Mutations in a minibinder directed at methylthioribose-1-phosphate isomerase

The binder covered a surface of methylthioribose-1-phosphate isomerase where the exposed edge of a β-strand ran beside a helical patch rich in glycine and phenylalanine. Structures and outcomes alike came from computation, and none was measured experimentally.

Target sequence: MELRTHKNIDPTLSGRVIELRPDYAKVALQTSQIMAADERGLVHGGFTFSAADFAAMAAVNEPYVVLSSAEVRFTAPVQVGDNVVFEAQVVQKEGKKAFIDVVGRVEDQKVFAGSFVTFIPQTHILDR

Starting binder, 63 residues: HLHLLLLYLVMYALDNLKNGTVTAPISDDDDSDDYVTVEKENNSEDGKNPYDTTLRITFHFKQ

Predicted complex (target, then binder):
């Protein structure tokens, strides 16, 4: 299956799609020092959110999909060097909206959970 | 552009808010009302566990 959206995402910052199926995506984020929020190597939550959002968009996999809203929770810290795996599952579709659950884990430890709502316009959102 | 905007706004909220909301325009078009809001809630008792945080993000696109 081919990724049809968000093709210009920088994988060193926002992760790589490692599995793609209808209504499902798995994204791996290999964390690195550029993501460090402090001297102790805490990964900034912006990067984990960015990879989770990418996973949600990939799970929908429509060319013009954009985020409409999200509610997310950072549930444990991530350390530089950790590989975070995000699993995104579309759980509902309603007209031009899709609803996606995303969980991010370092090995067996949940570090992120989120509910994403997407909008799927007919044309690019910047061309309105 | 939207992905990068969202990244910076989320990072701003995580760094600068204990609890609260930040709002940013998506575009400066003269008739545009497009904006995004990020609400942050720290779920720890005293706000001392930054990893235990909820964000709520909403995009408001021009109709």
């Amino acid at each position: 299956m081919e990724l049809r959206t968000h093709k210009n995402i920088d994988p060193t910052l926002s992760g790589r799609v490692i599995e793609l199926r209808p209504d499902y995506a798995k994204v791996a984020l290999q964390t690195s020092q550029i993501m460090a929020a402090d001297e102790r190597g805490l990964v900034h939550g912006g990067f984990t959110f960015s990879a989770a959002d990418f996973a949600a968009m990939a799970a929908v996999n429509e060319p013009y999909v954009v985020l409409s809203s999200a509610e997310v929770r950072f549930t444990a810290p991530v350390q530089v060097g950790d590989n975070v795996v995000f699993e995104a599952q579309v759980v509902q579709k309603e007209g031009k909206k899709a609803f996606i659950d995303v969980v991010g884990r370092v090995e067996d430890q949940k570090v992120f959970a989120g509910s994403f709502v997407t909008f799927i316009p007919q044309t690019h959102i910047l061309d309105r | 552009h939207l992905h990068l905007l969202l990244l910076y706004l989320v990072m701003y909220a995580l760094d600068n808010l204990k609890n609260g909301t930040v709002t940013a325009p998506i575009s400066d078009d003269d008739d545009s009302d497009d904006y995004v809001t990020v609400e942050k809630e720290n779920n720890s008792e005293d706000g001392k566990n930054p990893y235990d945080t909820t964000l709520r993000i909403t995009f408001h696109f021009k109709q």

The binder's third strand paired with the target edge from Ser68 to Phe74, while its helix lay across the target patch from His44 to Ser50. Each design was compared with its parent sequence, the best obtained up to that point. Below, target residues are labelled as such, and all others belong to the binder.

1. Leu6Phe + Leu55Gln gave a large predicted loss. In the starting binder, Leu6 of the helix rested on target Phe49, and Leu55 of the pairing strand lay against target Val72 and Phe74. The mutant could not be placed reliably, so its contacts were unknown. A polar amide may have suited that nonpolar site poorly, although crowding at position 6 was also possible.

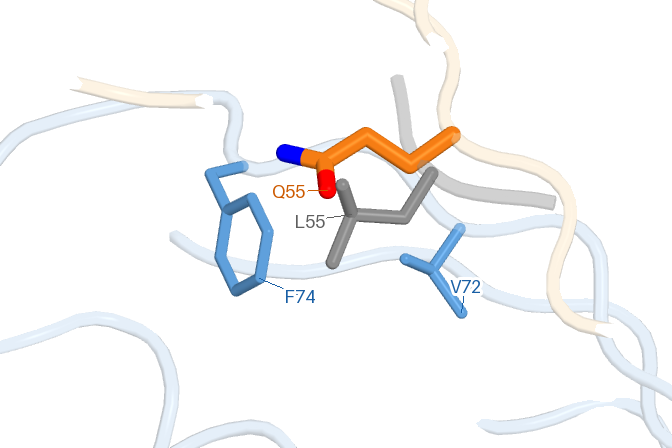
Leu55Gln beside target Val72 and Phe74, with the old side chain in gray, the new one in orange and target residues in blue. Each close-up shows one of several predicted models, with close polar atoms joined by dashes; a bond that most other predictions lack is treated as absent in the text.

2. Leu14Lys + Asp34Thr + Leu55Tyr was predicted to bind worse. Leu14 had covered target His44, Gly45 and Phe74, Leu55 had shared that phenylalanine, and Asp34 had formed a salt bridge from a loop to target Arg128. No dependable binding geometry emerged. Adding charge and bulk around target Phe74 and removing the salt bridge were plausible causes.

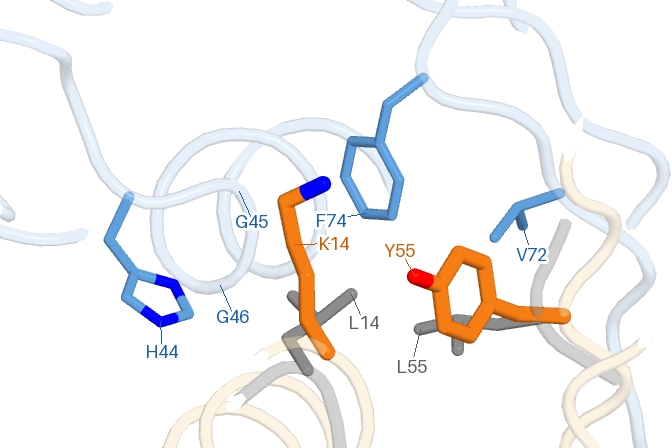
Leu55Tyr and Leu14Lys with target His44, Gly45, Gly46, Val72 and Phe74.

3. With Glu41Arg + Thr53Val, the modelled interface improved. Val53 kept the main-chain hydrogen bond to target Phe74, and position 41, in the second strand, had no lasting target contact before or after. Lys62 lost a backbone hydrogen bond to target Arg128. These contacts did not explain the gain, though valine's preference for strands may have contributed. Both mutations entered the parent sequence.

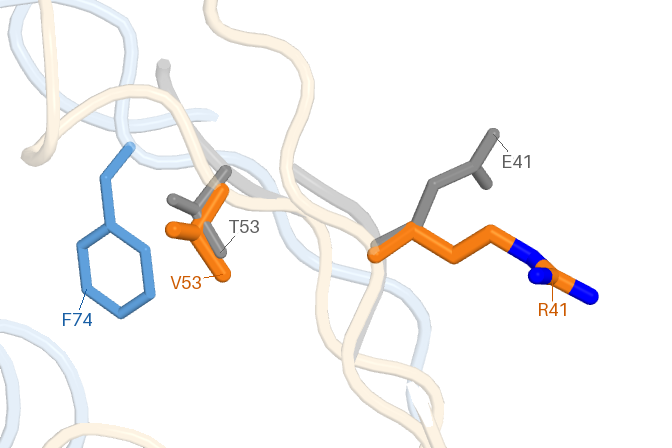
Thr53Val and Glu41Arg, shown with target Phe74.

4. Leu6Glu + Thr54His + Phe61Ile was predicted to be very harmful. Glu6 still lay on target Phe49 but brought a negative charge close to target Asp53, making repulsion a likely contributor. In the pairing strand, His54 reached target Arg73 as well as Glu71, while Ile61 only grazed target Ile125, against which phenylalanine had packed.

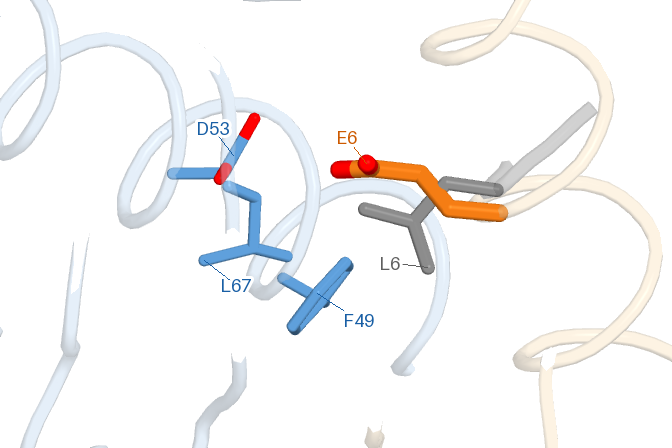
Leu6Glu among target Phe49, Asp53 and Leu67.

5. Thr54Leu + Lys62Tyr was predicted to diminish binding sharply. Leu54 retained threonine's contact with target Glu71 and extended to target Arg73, which the loop residue Asn43 no longer touched. Near the C-terminus, Tyr62 made a backbone hydrogen bond to target Arg128, which lysine had merely brushed. Disturbance around target Arg73 was conceivable, but the contacts did not account for so large a loss.

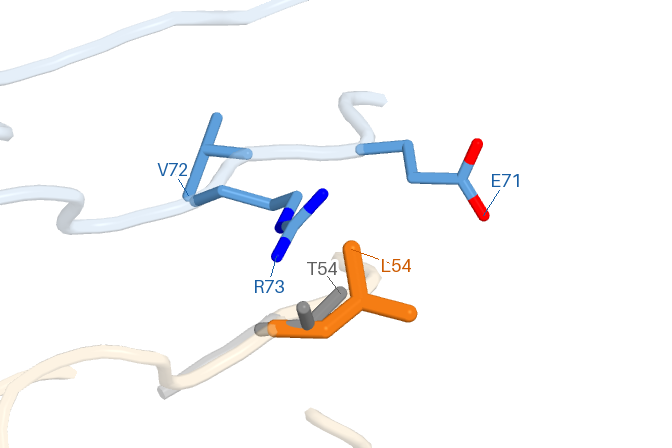
Thr54Leu opposite target Glu71, Val72 and Arg73.

6. The modelled interface deteriorated with Asn43Glu + Tyr51Phe + Thr54Ser. Glu43 stayed against target Arg73 without forming a salt bridge. In the loop before the pairing strand, Phe51 held target Ala76 and Pro77 but lost target Thr75, and Ser54 exchanged target Glu71 for target Arg73. The two trimmed side chains may have fitted less closely.

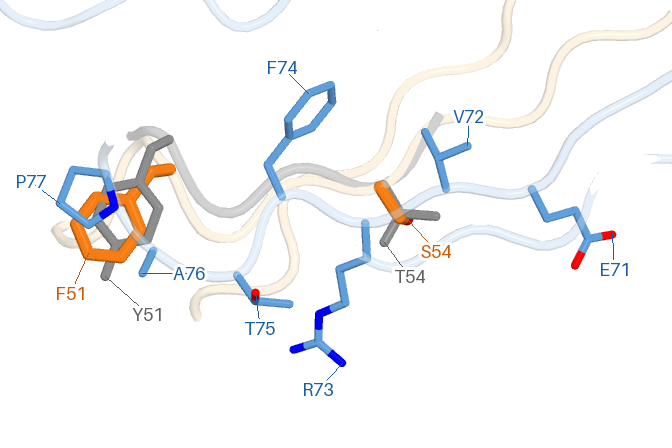
Tyr51Phe and Thr54Ser along the target segment from Glu71 to Pro77.

7. Leu4Ala + Met11Phe + Thr23Ser produced a predicted gain. On the helix, Phe11 preserved methionine's contacts with target His44 and Phe47 and added target Gly46. Leu7 moved from that glycine to target Phe49, Leu6 reached target Leu67, and His3 lost its hydrogen bond to target Ser50. A flat ring may suit the backbone exposed at a glycine, although its effect was not separated from those of Ala4 and Ser23, which lay outside the interface. All three were carried forward.

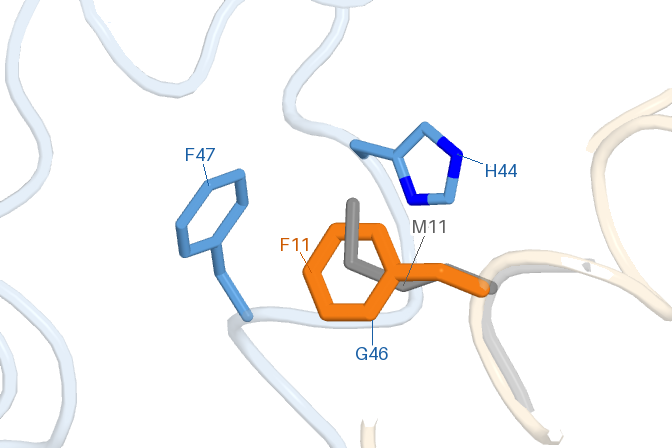
Met11Phe with target His44, Gly46 and Phe47.

8. His3Phe + Tyr8Lys + Thr37Ser left predicted binding about the same. At the start of the helix, Phe3 added target His6 and Asp53 to histidine's contact with target Ile9, while Leu6 withdrew from target Leu67. Positions 8 and 37 had no persistent target contacts in either form. The broader contact at position 3 brought no net benefit in this combination, and the parent sequence was retained.

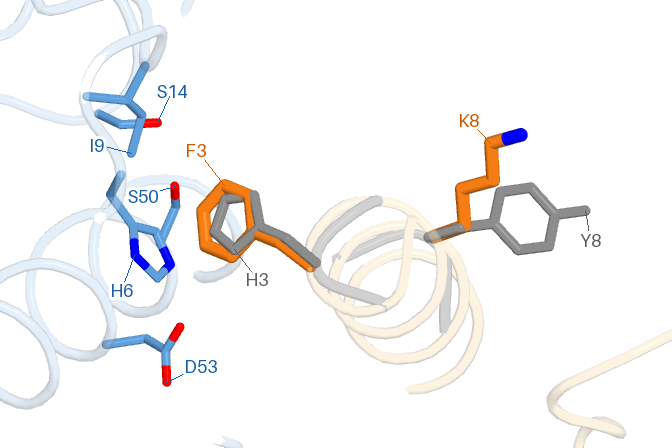
His3Phe and Tyr8Lys, shown with target His6, Ile9 and Asp53.

9. Val53Ala + Leu55Ser + Phe59Lys, all in the pairing strand, was predicted to bind far worse. Ala53 lost the main-chain hydrogen bond to target Phe74. Ser55 and Lys59 kept their backbone pairing, but the former gave up packing against target Val72 and Phe74, and the latter against target Ser68. This suggested that the strand relied on nonpolar side chains as well as on its backbone.

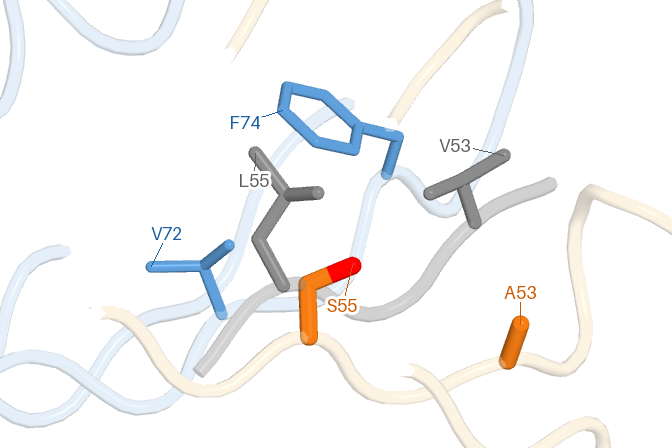
Leu55Ser and Val53Ala next to target Val72 and Phe74.

10. His3Phe + Asp33Glu + Glu45Pro was predicted to be helpful. Phe3 again kept target Ile9 and gained target His6 and Asp53, while loop positions 33 and 45 remained without a regular target partner. Because the same contacts had brought no gain in design 8, the difference presumably lay in the accompanying mutations, perhaps through loop stiffening by proline. This design became the parent sequence.

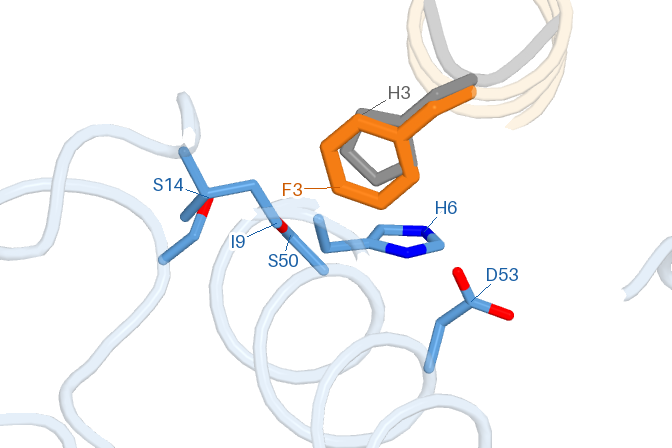
His3Phe amid target His6, Ile9, Ser14, Ser50 and Asp53.

11. With Val10Ser + Phe11Val + Leu55Ile, the modelled interface deteriorated severely. Ser10 lost valine's contact with target Phe49, and Val11 only skimmed target His44, leaving target Gly46 and Phe47 behind. Phe3 and Leu7 also lost contacts. Since Ile55 reproduced leucine's interactions with target Val72 and Phe74, the shrunken nonpolar face of the helix was the likelier cause.

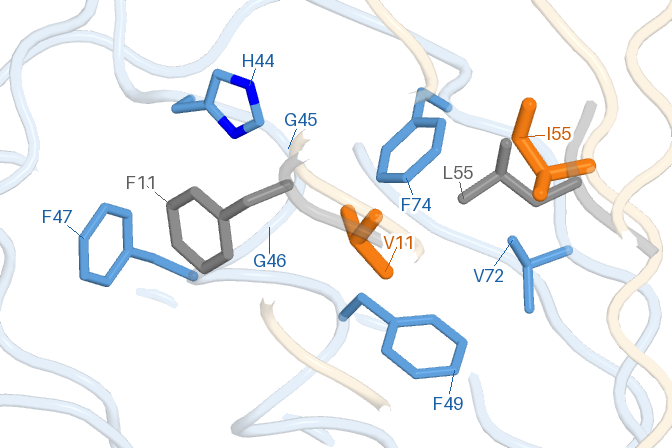
Leu55Ile and Phe11Val with target His44, Gly46, Phe47, Val72 and Phe74.

12. Leu6His + Val10Trp + Asp52Gln led to a large predicted loss. Leu6 and Val10 had both pressed on target Phe49, and Asp52 had formed a salt bridge with target Arg73, but none of the replacements engaged the target consistently. Phe11 now met target Phe49, and Tyr8 met target His44. The helix appeared to have shifted, possibly because tryptophan could not fit where valine had been.

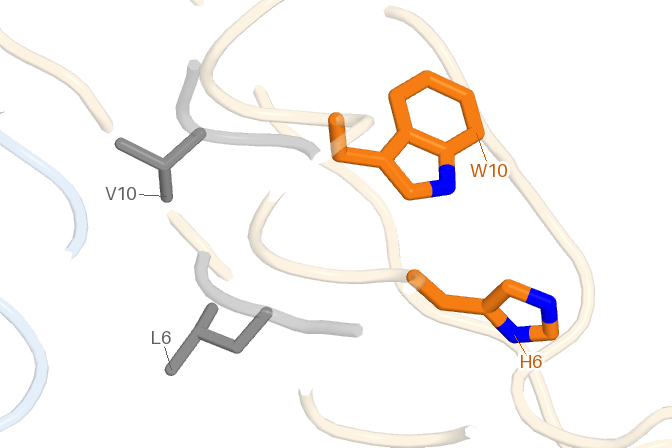
Leu6His and Val10Trp, with the parent binder superimposed on the new pose and no target residue near enough to be drawn.

13. Tyr51Ile + Arg56Met + Phe59Val was predicted to diminish binding greatly. Ile51 traded target Thr75 for target Leu42. Met56 touched target Glu71 but could not replace arginine's salt bridge, and Val59 met target Leu67 and Ser68 as before, with a smaller side chain. Leu6 slipped from target Phe49 to target Leu67. Loss of the charge pair or of either aromatic ring could have been responsible.

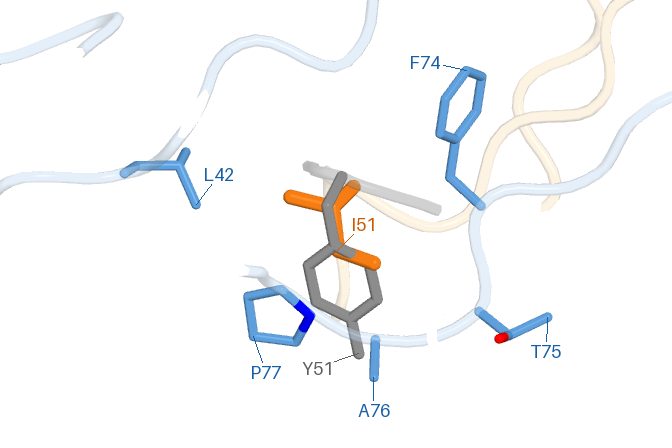
Tyr51Ile near target Leu42, Thr75, Ala76 and Pro77.

14. Phe11Trp + Leu14Phe + Thr58Gln was predicted to be harmful. The enlarged helix residues kept their partners, target His44, Gly46 and Phe47 for Trp11 and target His44, Gly45 and Phe74 for Phe14. Gln58 hydrogen-bonded to the backbone of target Ser68, which threonine had hardly reached. Asp15 and Thr54, however, stopped packing against target His44 and Glu71, respectively, hinting that the added bulk was poorly accommodated.

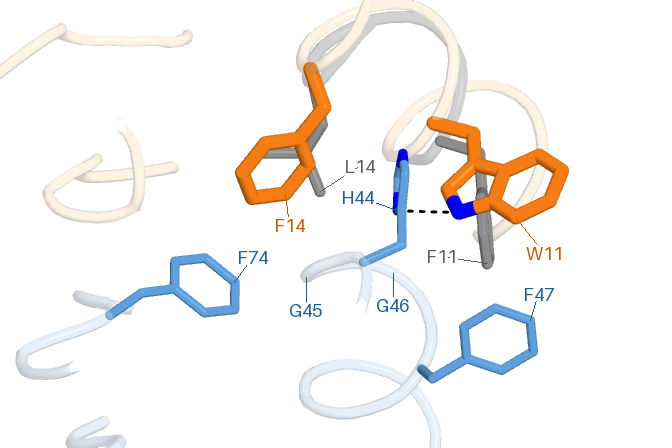
Leu14Phe and Phe11Trp over target His44, Gly45, Gly46, Phe47 and Phe74.

15. Phe3Gln + Thr58Ile was predicted to be harmless but offered no gain, and was not kept. Gln3 replaced the ring's packing against target His6, Ile9 and Asp53 with a hydrogen bond to target His6, and Leu6 regained target Leu67. Ile58, like threonine, sat at the margin of target Ser68 and Ser69. Position 3 thus seemed to accept a polar interaction in place of a nonpolar one.

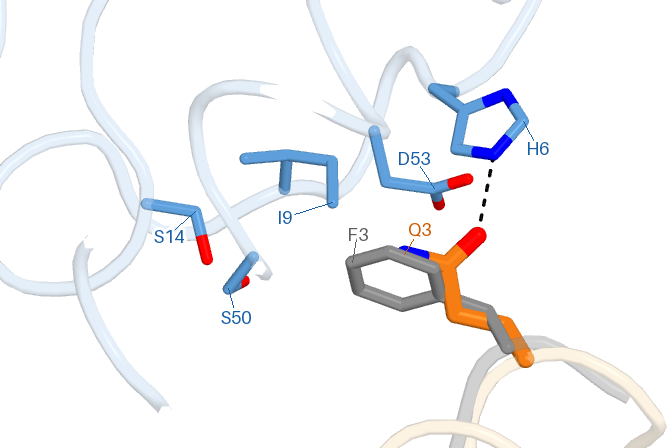
Phe3Gln facing target His6, Ile9 and Asp53.

16. Leu14Gln + Asn43Ser + Phe61Trp was predicted to bind much worse. Gln14 remained on target His44 and Phe74 but lost target Gly45. Ser43 gained a backbone hydrogen bond to target Arg73, and Trp61 moved from target Val66 to target Ile125 while bonding to the backbone of target Leu67. Ile57 lost its packing against target Ala70. The new hydrogen bonds may have been outweighed by burial of an amide at position 14 or by disturbance of the strand.

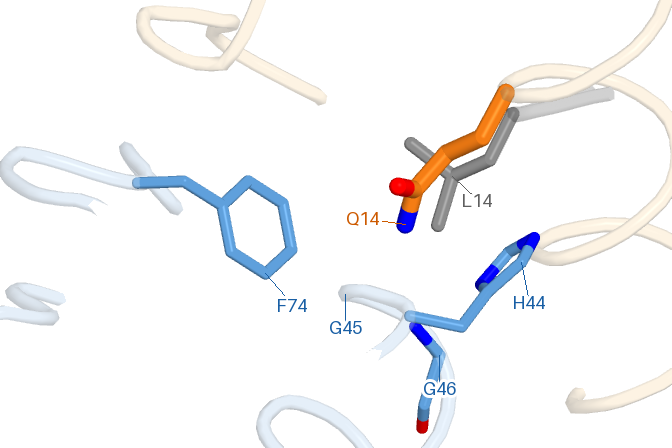
Leu14Gln beside target His44, Gly45, Gly46 and Phe74.

17. Leu6Phe + Val53Ala caused the modelled interface to deteriorate sharply. Locally little was amiss, as Phe6 touched target Leu67 in addition to target Phe49, and Ala53 stayed paired with target Phe74. Elsewhere, Phe3, Asn43 and Ile57 ceased to pack against target His6, Arg73 and Ala70, respectively. The larger ring may have acted as a wedge, or alanine may have weakened the strand.

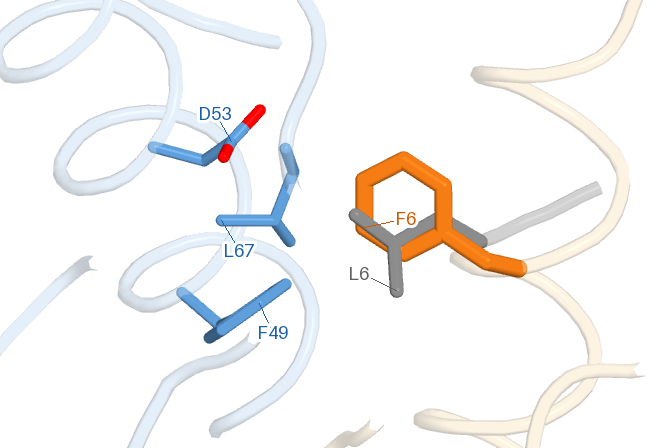
Leu6Phe with target Phe49, Asp53 and Leu67.

18. Asp15Glu + Tyr51Phe + Phe59Tyr resulted in a predicted loss. Glu15 maintained the hydrogen bond from the helix to target His44, Phe51 still covered target Thr75 to Pro77, and Tyr59 kept target Leu67 and Ser68. The unchanged contacts left the cost of these conservative mutations unexplained.

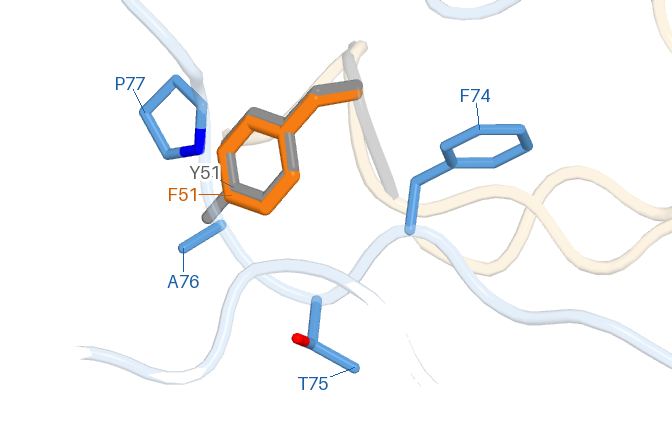
Tyr51Phe alongside target Phe74, Thr75, Ala76 and Pro77.

19. Phe3Arg + Val36Ile + Val53Thr was predicted to be roughly neutral and was not adopted. Arg3 left target His6 but kept target Ile9, hydrogen-bonded to target Ser14 and Ser50, and formed a salt bridge with target Asp53. Thr53 preserved the pairing with target Phe74, and position 36 stayed outside the interface. The cost of desolvating arginine, or the packing lost by Asn43 and Ile57, may have offset the new polar bonds.

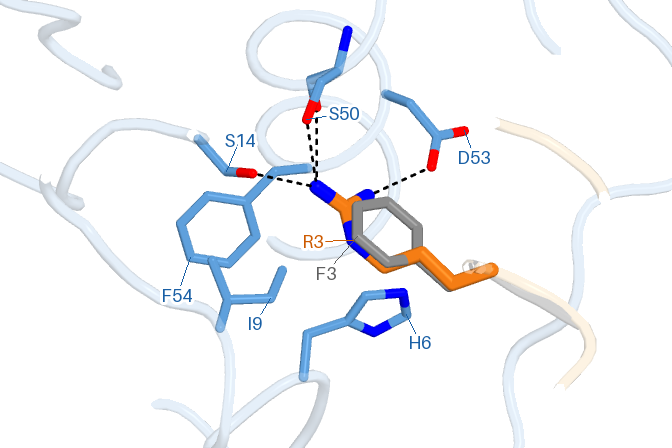
Phe3Arg among target Ile9, Ser14, Ser50 and Asp53.

Design 10 was the best overall and was predicted to bind far better than the starting binder. It carried His3Phe + Leu4Ala + Met11Phe + Thr23Ser + Asp33Glu + Glu41Arg + Glu45Pro + Thr53Val.

Final sequence: HLFALLLYLVFYALDNLKNGTVSAPISDDDDSEDYVTVEKRNNSPDGKNPYDVTLRITFHFKQ

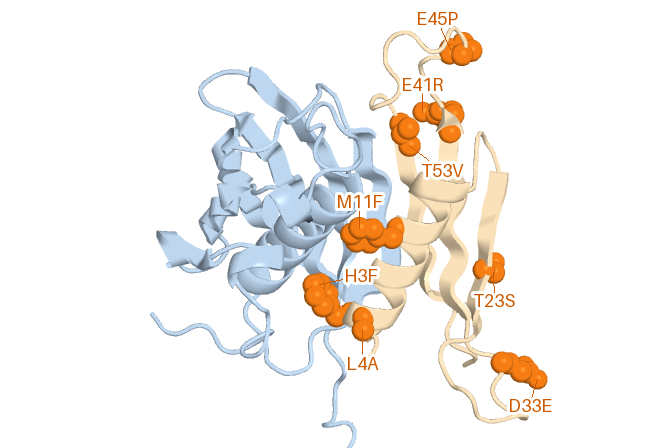
The whole final complex, with the target in pale blue, the binder in pale orange and side chains that differ from the start as orange spheres.

The predictions favored a binder that paired a strand with the target edge and laid a nonpolar helix face beside it, although preferences at single positions remained inferences because mutations always came in groups. Along the strand, Val53, Leu55, Ile57 and Phe59 bonded to the backbone of target Phe74, Val72, Ala70 and Ser68, with the last three also supplying hydrophobic packing. Position 53 appeared to suit a β-branched residue, either valine or threonine. On the helix, the favored pattern was aliphatic Leu6, Leu7 and Val10 around target Phe49, Phe11 over target Gly46, and Leu14 between target His44 and Phe74. At the rim, Asp52 and Arg56 complemented the charges of target Arg73 and Glu71, Asp15 bonded to target His44, and Tyr51 covered target Thr75 to Pro77. Position 3 tolerated aromatic, polar and basic side chains.

The predictions disfavored designs that placed polar or charged residues at positions 6, 10, 14 or 55, especially an acid near target Asp53, as well as those that put aromatic rings at these aliphatic sites. Designs that shrank Phe11, Val53 or Phe59, replaced Tyr51 or Thr54, or removed a rim salt bridge also fared poorly in the models, and added hydrogen bonds did not compensate where the existing packing was disturbed.